The target is a [NiFe] hydrogenase assembly chaperone of the HybE family, from Novosphingobium.

Target sequence: MSDQAEPWASQVEAVFADIAQTRMVGVPVMNDALGVTMCGACERDGWRLGVLITPWFMNVLAFGPDDEAPARVGEKRHIALPSGAYEAIRGHEEALGFYWAISLFSPMFEFETMEVAIATADAAMAEIMTTPPAPAPEPKPALSRRALFRLNREYAA

Starting minibinder sequence: EDEILEEFKEEIEKRADDFEKYRKRVEDSGDPASKEEVRQTQNALSEMLILYESGNFEAVEKVYRQYFE

The two are predicted to dock like this:
């Protein structure tokens, strides 16, 4: 299934591409080698999830069944995903409504090309959405450790 | 307000560059406490960027003062 076939993901890309050209113009954390794309868009347990790449962050965005609650922008919670629980921050865009953002990278200066950023996002999404095996001695990562080691390991239990 | 936003933009630039230098030094050292501090600083930067893009500038200032002053 192509991410381009997901209307909600395409709408997110369009909104953040507009933000990149408006609100974020002149903000010095912008990595001009990167554009905006959603990687690994999927739907699970009432959640619509994907990794959004922008010139200033790589975040998992989650639109879920709890979006009806009027949480304040900046509020935090944990979201249970197959690999563990992740701290998420409440965001809002008028065209998208409310969502939760799980930070993977900010800023994005270590990504020299969009191809590298996409590969990292795809690997991170695959790891996040994979249930770990039952406790075996020292599980080995099957994916890039850089995206996951920094942000996701605090909840390995 | 506009003055806070300009200060925010300038501090983000300064902190992003310093953060990358600091993160690399911490990675080389291997100190777990320093690695946690780097992670928390990265999360704060990400939070401010989400708040800024969402238009909640009052909250940007609050996070900024908590982590960078």
């Amino acid at each position: 299934m192509s991410d381009q076939a997901e209307p909600w993901a395409s709408q997110v890309e369009a909104v953040f591409a507009d933000i990149a050209q408006t609100r974020m113009v002149g903000v010095p954390v912008m990595n001009d080698a990167l554009g905006v794309t959603m990687c690994g868009a999927c739907e699970r347990d009432g959640w619509r999830l994907g990794v959004l790449i922008t010139p200033w962050f790589m975040n998992v965005l989650a639109f879920g069944p709890d979006d009806e609650a009027p949480a304040r922008v900046g509020e935090k919670r944990h979201i249970a995903l197959p690999s563990g629980a992740y701290e998420a921050i409440r965001g809002h865009e008028e065209a998208l409504g409310f969502y939760w953002a799980i930070s993977l990278f900010s800023p994005m200066f270590e990504f020299e090309t969009m191809e590298v950023a996409i590969a990292t996002a795809d690997a991170a999404m695959a790891e996040i959405m994979t249930t770990p095996p039952a406790p075996a001695p020292e599980p080995k990562p099957a994916l890039s450790r850089r995206a996951l080691f920094r942000l996701n390991r605090e909840y390995a239990a | 307000e506009d003055e806070i936003l300009e200060e925010f933009k300038e501090e983000i630039e300064k902190r992003a560059d310093d953060f990358e230098k600091y993160r690399k030094r911490v990675e080389d050292s291997g100190d777990p406490a320093s690695k946690e501090e780097v992670r928390q600083t990265q999360n704060a930067l990400s939070e401010m960027l989400i708040l800024y893009e969402s238009g909640n500038f009052e909250a940007v200032e609050k996070v900024y003062r908590q982590y960078f002053e």

All structures and binding changes described here are computed predictions, not experimental observations.

The first variant combines I12L and R39Q, and predicted binding is essentially unchanged. Binder I12, in helix 1, only grazes target V29, while R39, in helix 2, has similarly slight contact with target L151. Neither appears to have much to lose, although the variant cannot be placed reliably enough to read its new contacts. The starting sequence remains the working design.

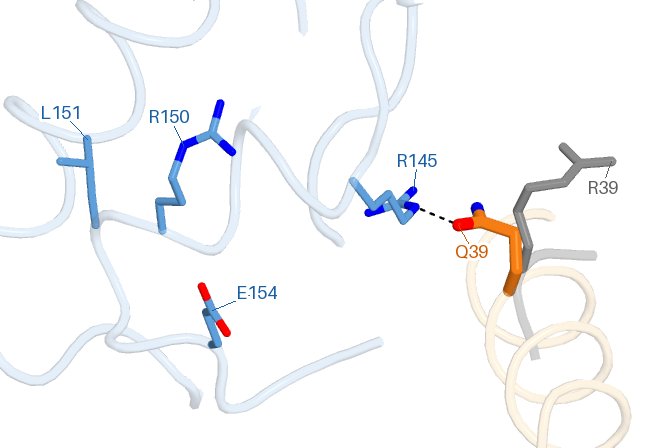
R39Q near target R145, R150, L151 and E154, with the old side chain in gray, the new one in orange and target residues in blue. Each close-up shows one of several predicted models, with close polar atoms joined by dashes; some don't hold up in repeat predictions, and the text doesn't count them.

Pairing E27A with Y52Q gives a predicted loss. Binder E27, in helix 1, has no lasting contact with the target, but Y52, in helix 2, lies against target M24 and V27 and hydrogen-bonds to the backbone of target R23. Glutamine can form hydrogen bonds, yet lacks a broad ring to cover those nonpolar side chains. This makes Y52Q the likelier cause, though the swaps are not separated and the new binding geometry is uncertain. Both are dropped.

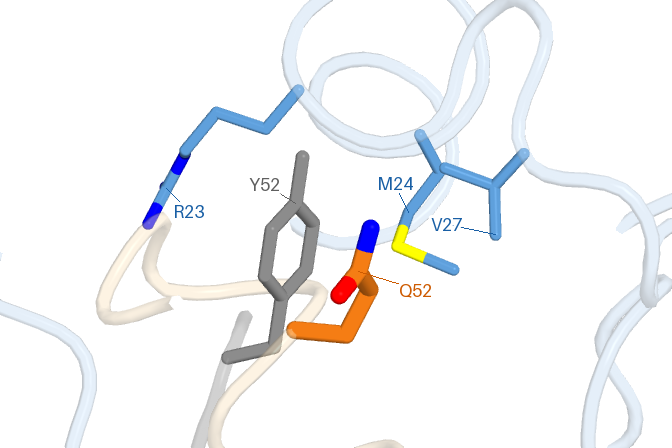
Y52Q beside target R23, M24 and V27.

Y52L together with S54W is computed to be unfavorable. Leucine keeps position 52 nonpolar but gives up the ring and its hydroxyl. Binder S54, at the end of helix 2, sits against target V73 and hydrogen-bonds to the backbone of target H92, a spot that tryptophan could crowd. Either swap might be responsible, and no dependable structure emerges to decide between them. The working design stands.

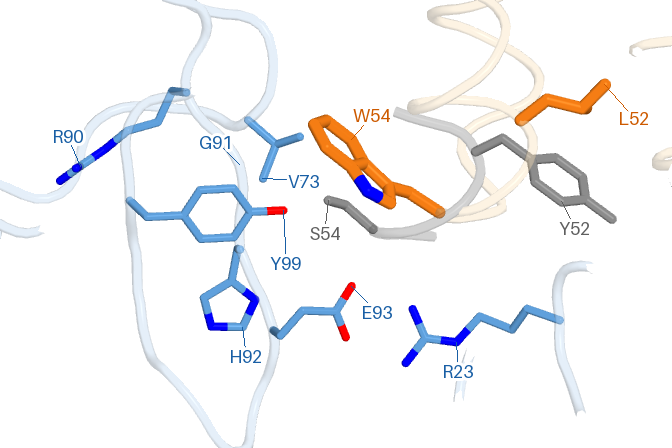
S54W and Y52L laid onto the earlier design's pose, with target R23, V73, R90, G91, H92, E93 and Y99.

The next variant carries S46P and L51W, for a predicted loss. Binder S46 hydrogen-bonds to target S103, and L51 rests on target V73. Proline removes the serine hydroxyl and, lacking a backbone NH, tends to distort a helix when placed in its middle. Tryptophan also demands more room than leucine. Both explanations are plausible, but the variant's placement is too uncertain to confirm either, and it is set aside.

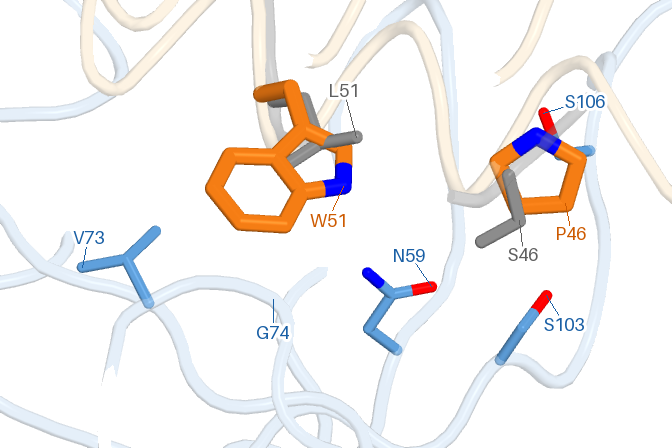
L51W and S46P with target N59, V73, G74, S103 and S106.

N43Q leaves computed binding about where it was. The swap lengthens an amide side chain in binder helix 2 by one carbon, and both versions merely brush target S103. The binder shifts on the target, so that its Y52 loses contact with target V27 while its E53 moves away from the like-charged target E93. These effects may offset each other. N43 is retained.

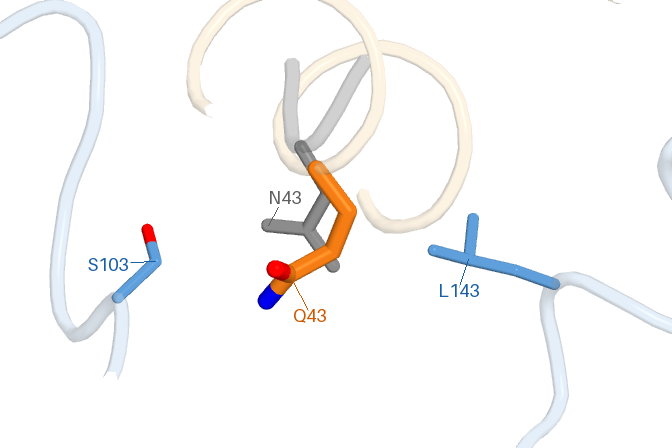
N43Q near target S103 and L143, with the old binder laid onto the new pose.

On its own, E47Q is computed to be unfavorable. Binder E47, in helix 2, forms a salt bridge with target K76 and lies against target I89. Glutamine has nearly the same size and shape as glutamate but no charge, so the result suggests that the attraction to K76 matters. The variant has no reliable modelled position, and the working design keeps its glutamate.

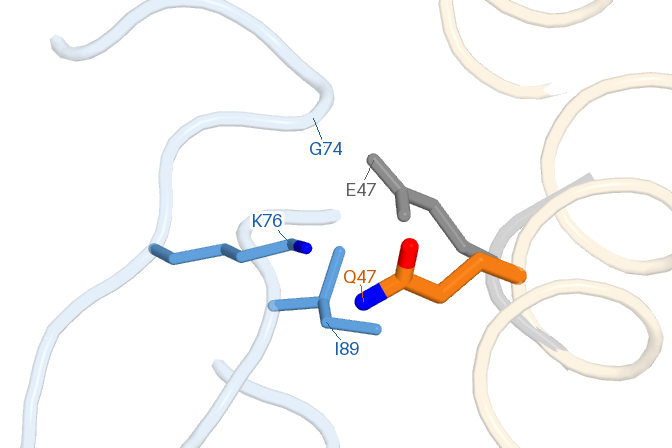
E47Q laid onto the earlier design's pose, beside target G74, K76 and I89.

With E20L and Q42H, the prediction shows neither gain nor loss. Binder E20, in helix 1, contacts target F109, and Q42, in helix 2, skims target L104, F105 and S106. Leucine might seem a natural neighbor for phenylalanine, but any benefit is either small or masked by the histidine swap. The new contacts cannot be established, and neither swap is adopted.

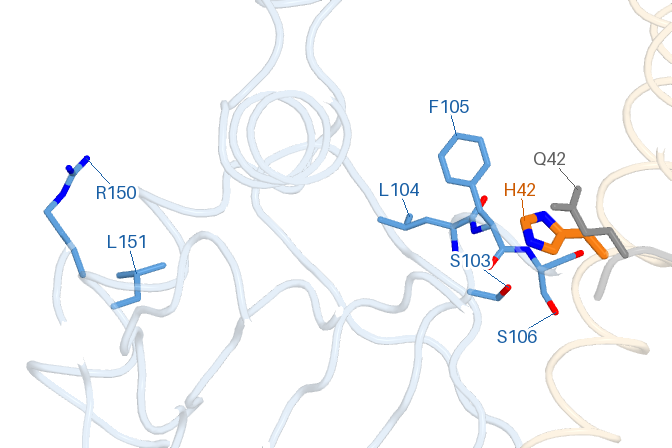
Q42H near target S103, L104, F105, S106, R150 and L151.

Combining I12L with L49R brings a predicted loss. Binder I12 is only lightly engaged with target V29, whereas L49, in helix 2, nestles against target V29 and W56. Arginine would bring a long, charged side chain into this nonpolar patch. Since I12L was tolerated in the first variant, L49R is the stronger suspect, although no trustworthy structure shows what it does. The pair is discarded.

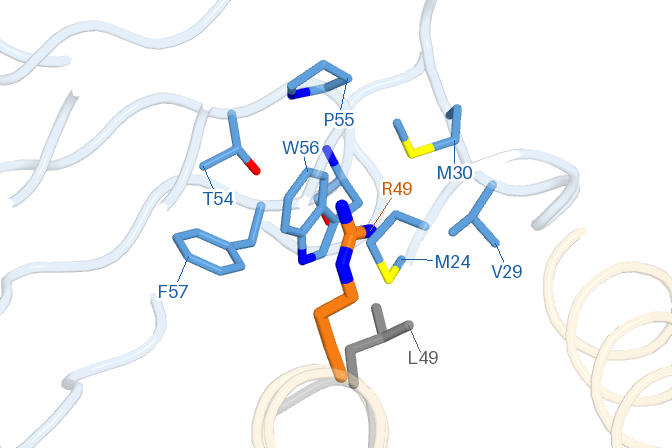
L49R laid onto the earlier design's pose, among target M24, V29, M30, T54, P55, W56 and F57.

L45Y with Y52Q is computed to be unfavorable. Binder L45, in helix 2, lies against target P107, where tyrosine would add bulk and a polar tip. Y52Q again removes the ring that covers target M24 and V27. Its recurrence in a losing variant strengthens the case for tyrosine at 52, but L45Y may contribute too, and the variant's geometry is unresolved. Neither swap is kept.

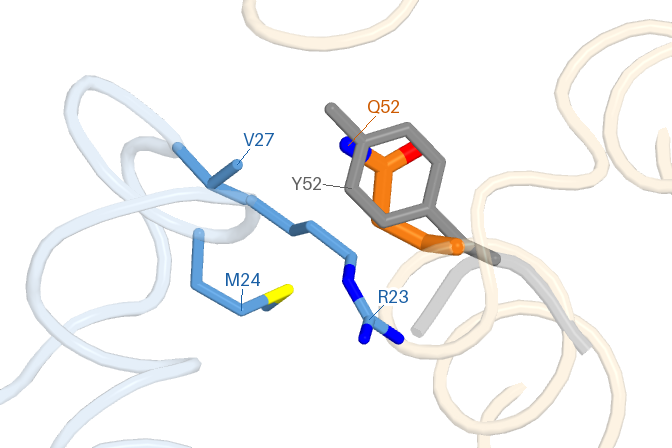
Y52Q with target R23, M24 and V27.

The single swap E13Q is neutral in the prediction. At this position in binder helix 1, glutamate and glutamine both rest against target P28. That contact presumably depends on the side chain's shape more than its charge, in contrast to position 47, where the same swap removes the charge from a salt bridge. E13 stays.

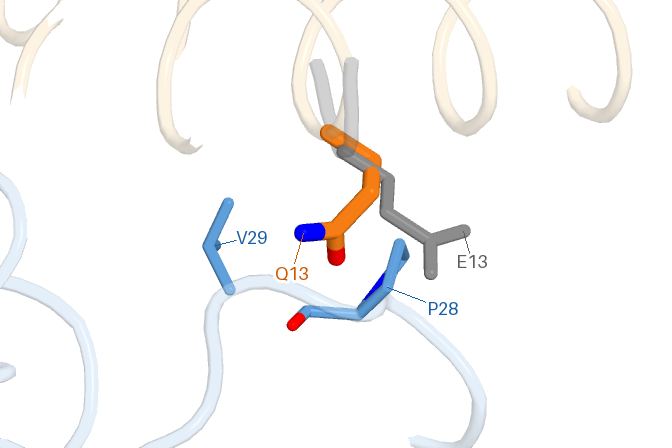
E13Q beside target P28 and V29.

E20Y produces a large predicted gain. Where the binder's glutamate touched target F109, tyrosine lies against both F109 and E110. Binder helix 1 also engages more broadly, with A16 meeting target P107 and F109, and K9 reaching target P28. In exchange, binder S46 loses its hydrogen bond to target S103, and S54 its close contact with target V73.

A flat aromatic ring probably suits this loop, and the swap also removes a negative charge from the neighborhood of target E110. Leucine removed that charge too, without a gain when paired with Q42H, which suggests that the ring itself is useful. This variant becomes the working design.

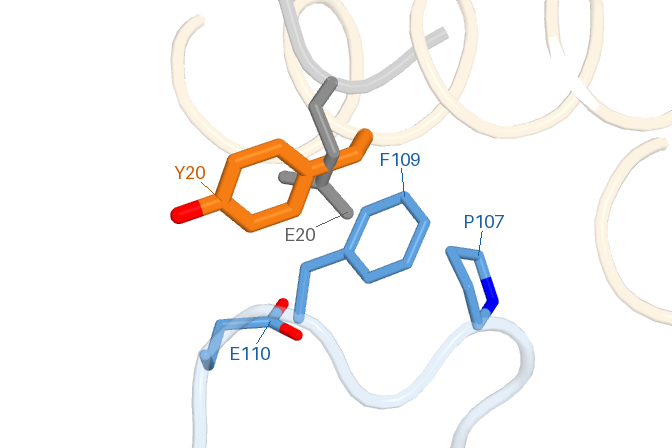
E20Y with target P107, F109 and E110.

Adding K24Q makes no appreciable difference to predicted binding. Position 24 is one turn along binder helix 1 from the new tyrosine, but neither lysine nor glutamine holds a contact with the target there. Being close to an important position evidently is not enough, and K24 remains.

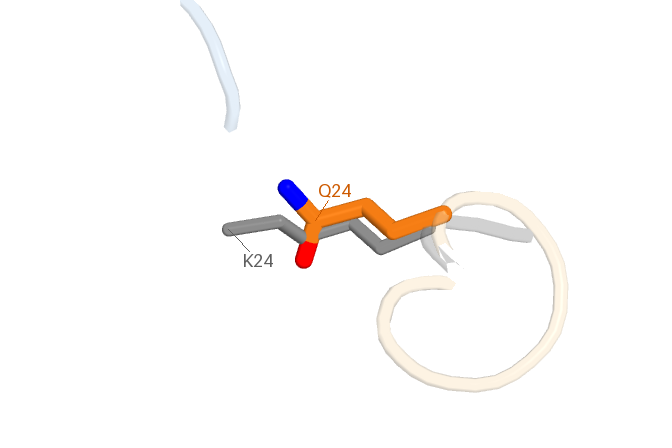
K24Q on the binder, with no target residue close enough to be drawn.

S46T and S54A together yield a predicted gain. In the working design, binder S46 is only loosely associated with target N59, I89, S103 and S106. Threonine keeps the hydroxyl and adds a methyl group, and it fits against target I89 and S103 while hydrogen-bonding to S103 and S106. Elsewhere, binder R23 gains a hydrogen bond to the backbone of target S106, binder Q42 settles against the same serine, and binder L49 reaches target F57.

Position 54 stays marginal, with serine grazing target R23, V73 and H92, and alanine grazing R23, H92 and E93. The contacts point toward T46, but alanine favors helices and may also help, so the gain belongs to the pair. Both swaps enter the working design.

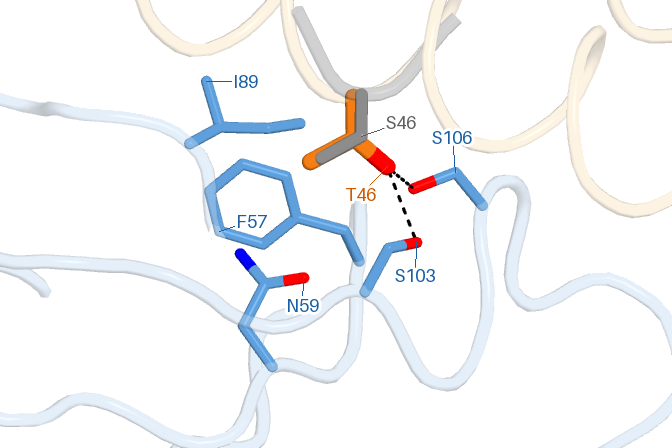
S46T among target F57, N59, I89, S103 and S106.

R39Q, now made alone, has little net effect on computed binding. In the current working design, binder R39 forms a salt bridge with target E87, whereas glutamine only brushes target S103. The hydrogen bonds from binder R23 and T46 to target S106 also disappear. The contacts would suggest a loss and do not explain the result, a reminder that a modelled salt bridge need not be essential. R39 is left in place.

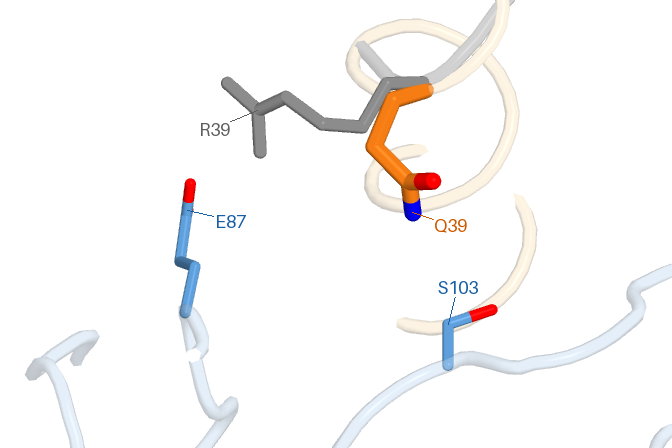
R39Q near target E87 and S103.

The pair E1F and E61I is computed to be unfavorable. Binder position 1 is at the N-terminus and position 61 is in helix 3, and neither engages the target before or after the swaps. Binder E27 moves away from the like-charged target E110, which should if anything help, so the contacts do not account for the loss. Replacing charged residues with nonpolar ones may affect the binder's own fold or overall charge. Both glutamates are kept.

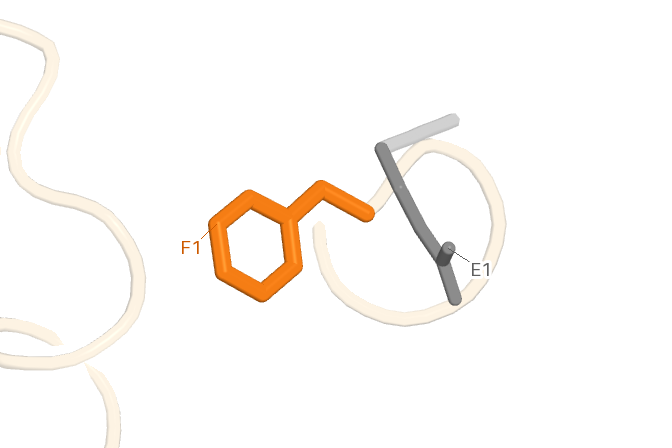
E1F on the binder, with no target residue near enough to be drawn.

F19H combined with Y52D gives a large predicted loss. Binder F19, in helix 1, lies against target P107, and Y52 covers target M24 and V27. Histidine is smaller and more polar than phenylalanine, while aspartate puts a short, charged group beside nonpolar residues. The variant probably weakens hydrophobic contact on both helices at once, though it cannot be positioned with confidence and the loss cannot be divided between the swaps. It is not carried forward.

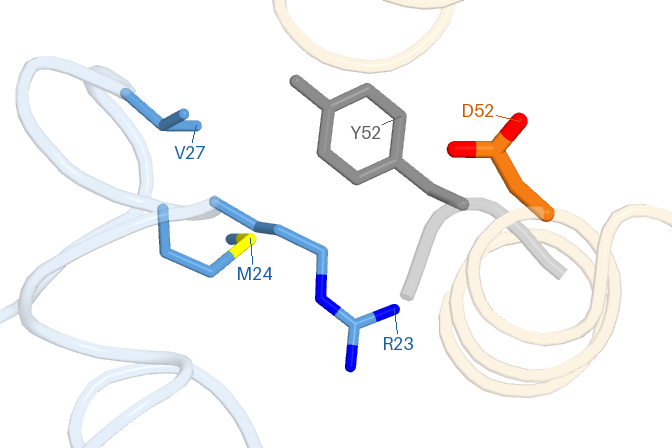
Y52D beside target R23, M24 and V27.

For E53I, predicted binding holds about level. Binder E53, in helix 2, lies against target W56 and F57 and hydrogen-bonds to W56, but also sits near the like-charged target E93. Isoleucine gives up that hydrogen bond and the F57 contact, removes the charge, and rests against target I19, M24 and W56. The hydrogen bond from the binder's backbone to target R23 survives. The trade appears even, and E53 stays.

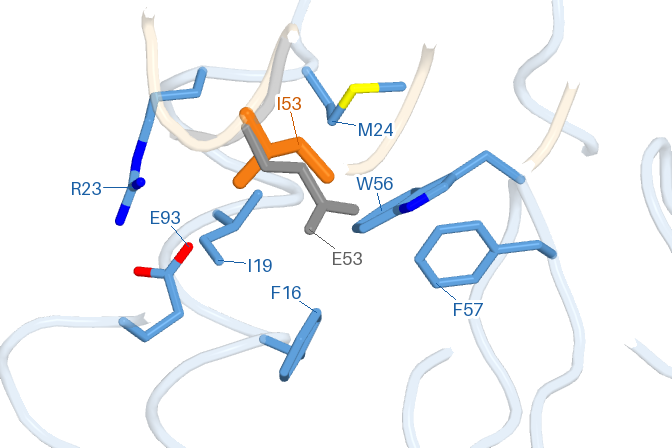
E53I among target F16, I19, R23, M24, W56, F57 and E93.

The best design overall carries E20Y, S46T and S54A. It shows a large predicted gain over the start, and its interface is modelled with confidence.

Final sequence: EDEILEEFKEEIEKRADDFYKYRKRVEDSGDPASKEEVRQTQNALTEMLILYEAGNFEAVEKVYRQYFE

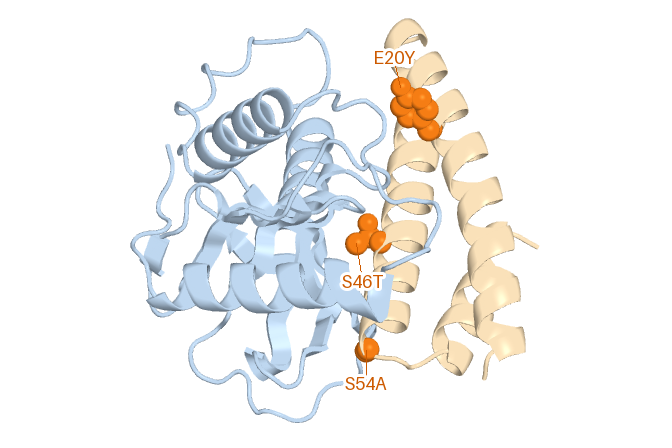
The final complex, with the target in pale blue, the binder in pale orange and the side chains that differ from the start as orange spheres.

The predictions favor a binder that covers the target's nonpolar patches with two helices and adds well-placed polar groups. On helix 1, the clearest preference is for tyrosine at 20, against target F109 and E110. Binder A16 and F19 cover target P107, while binder R23 pairs with target E110 and hydrogen-bonds to the loop's backbone.

On helix 2, the predictions favor a negative charge at 47, facing target K76. Threonine at 46, which gains in combination with alanine at 54, offers nonpolar contact to target I89 and a hydroxyl to target S103 and S106. Leucine at 49 appears to suit target W56 and F57, and tyrosine at 52 suits target M24 and V27. Every variant replacing Y52 is computed to be unfavorable, though each carries a second swap.

Binder positions 13, 24, 39, 43 and 53 tolerate the alternatives tried, with no predicted benefit. The predictions argue against neutralizing E47 and, less directly because the swaps come in pairs, against polar or charged residues at 19, 49 and 52, proline within helix 2, bulky aromatics at 45, 51 and 54, and nonpolar replacements for the glutamates at 1 and 61.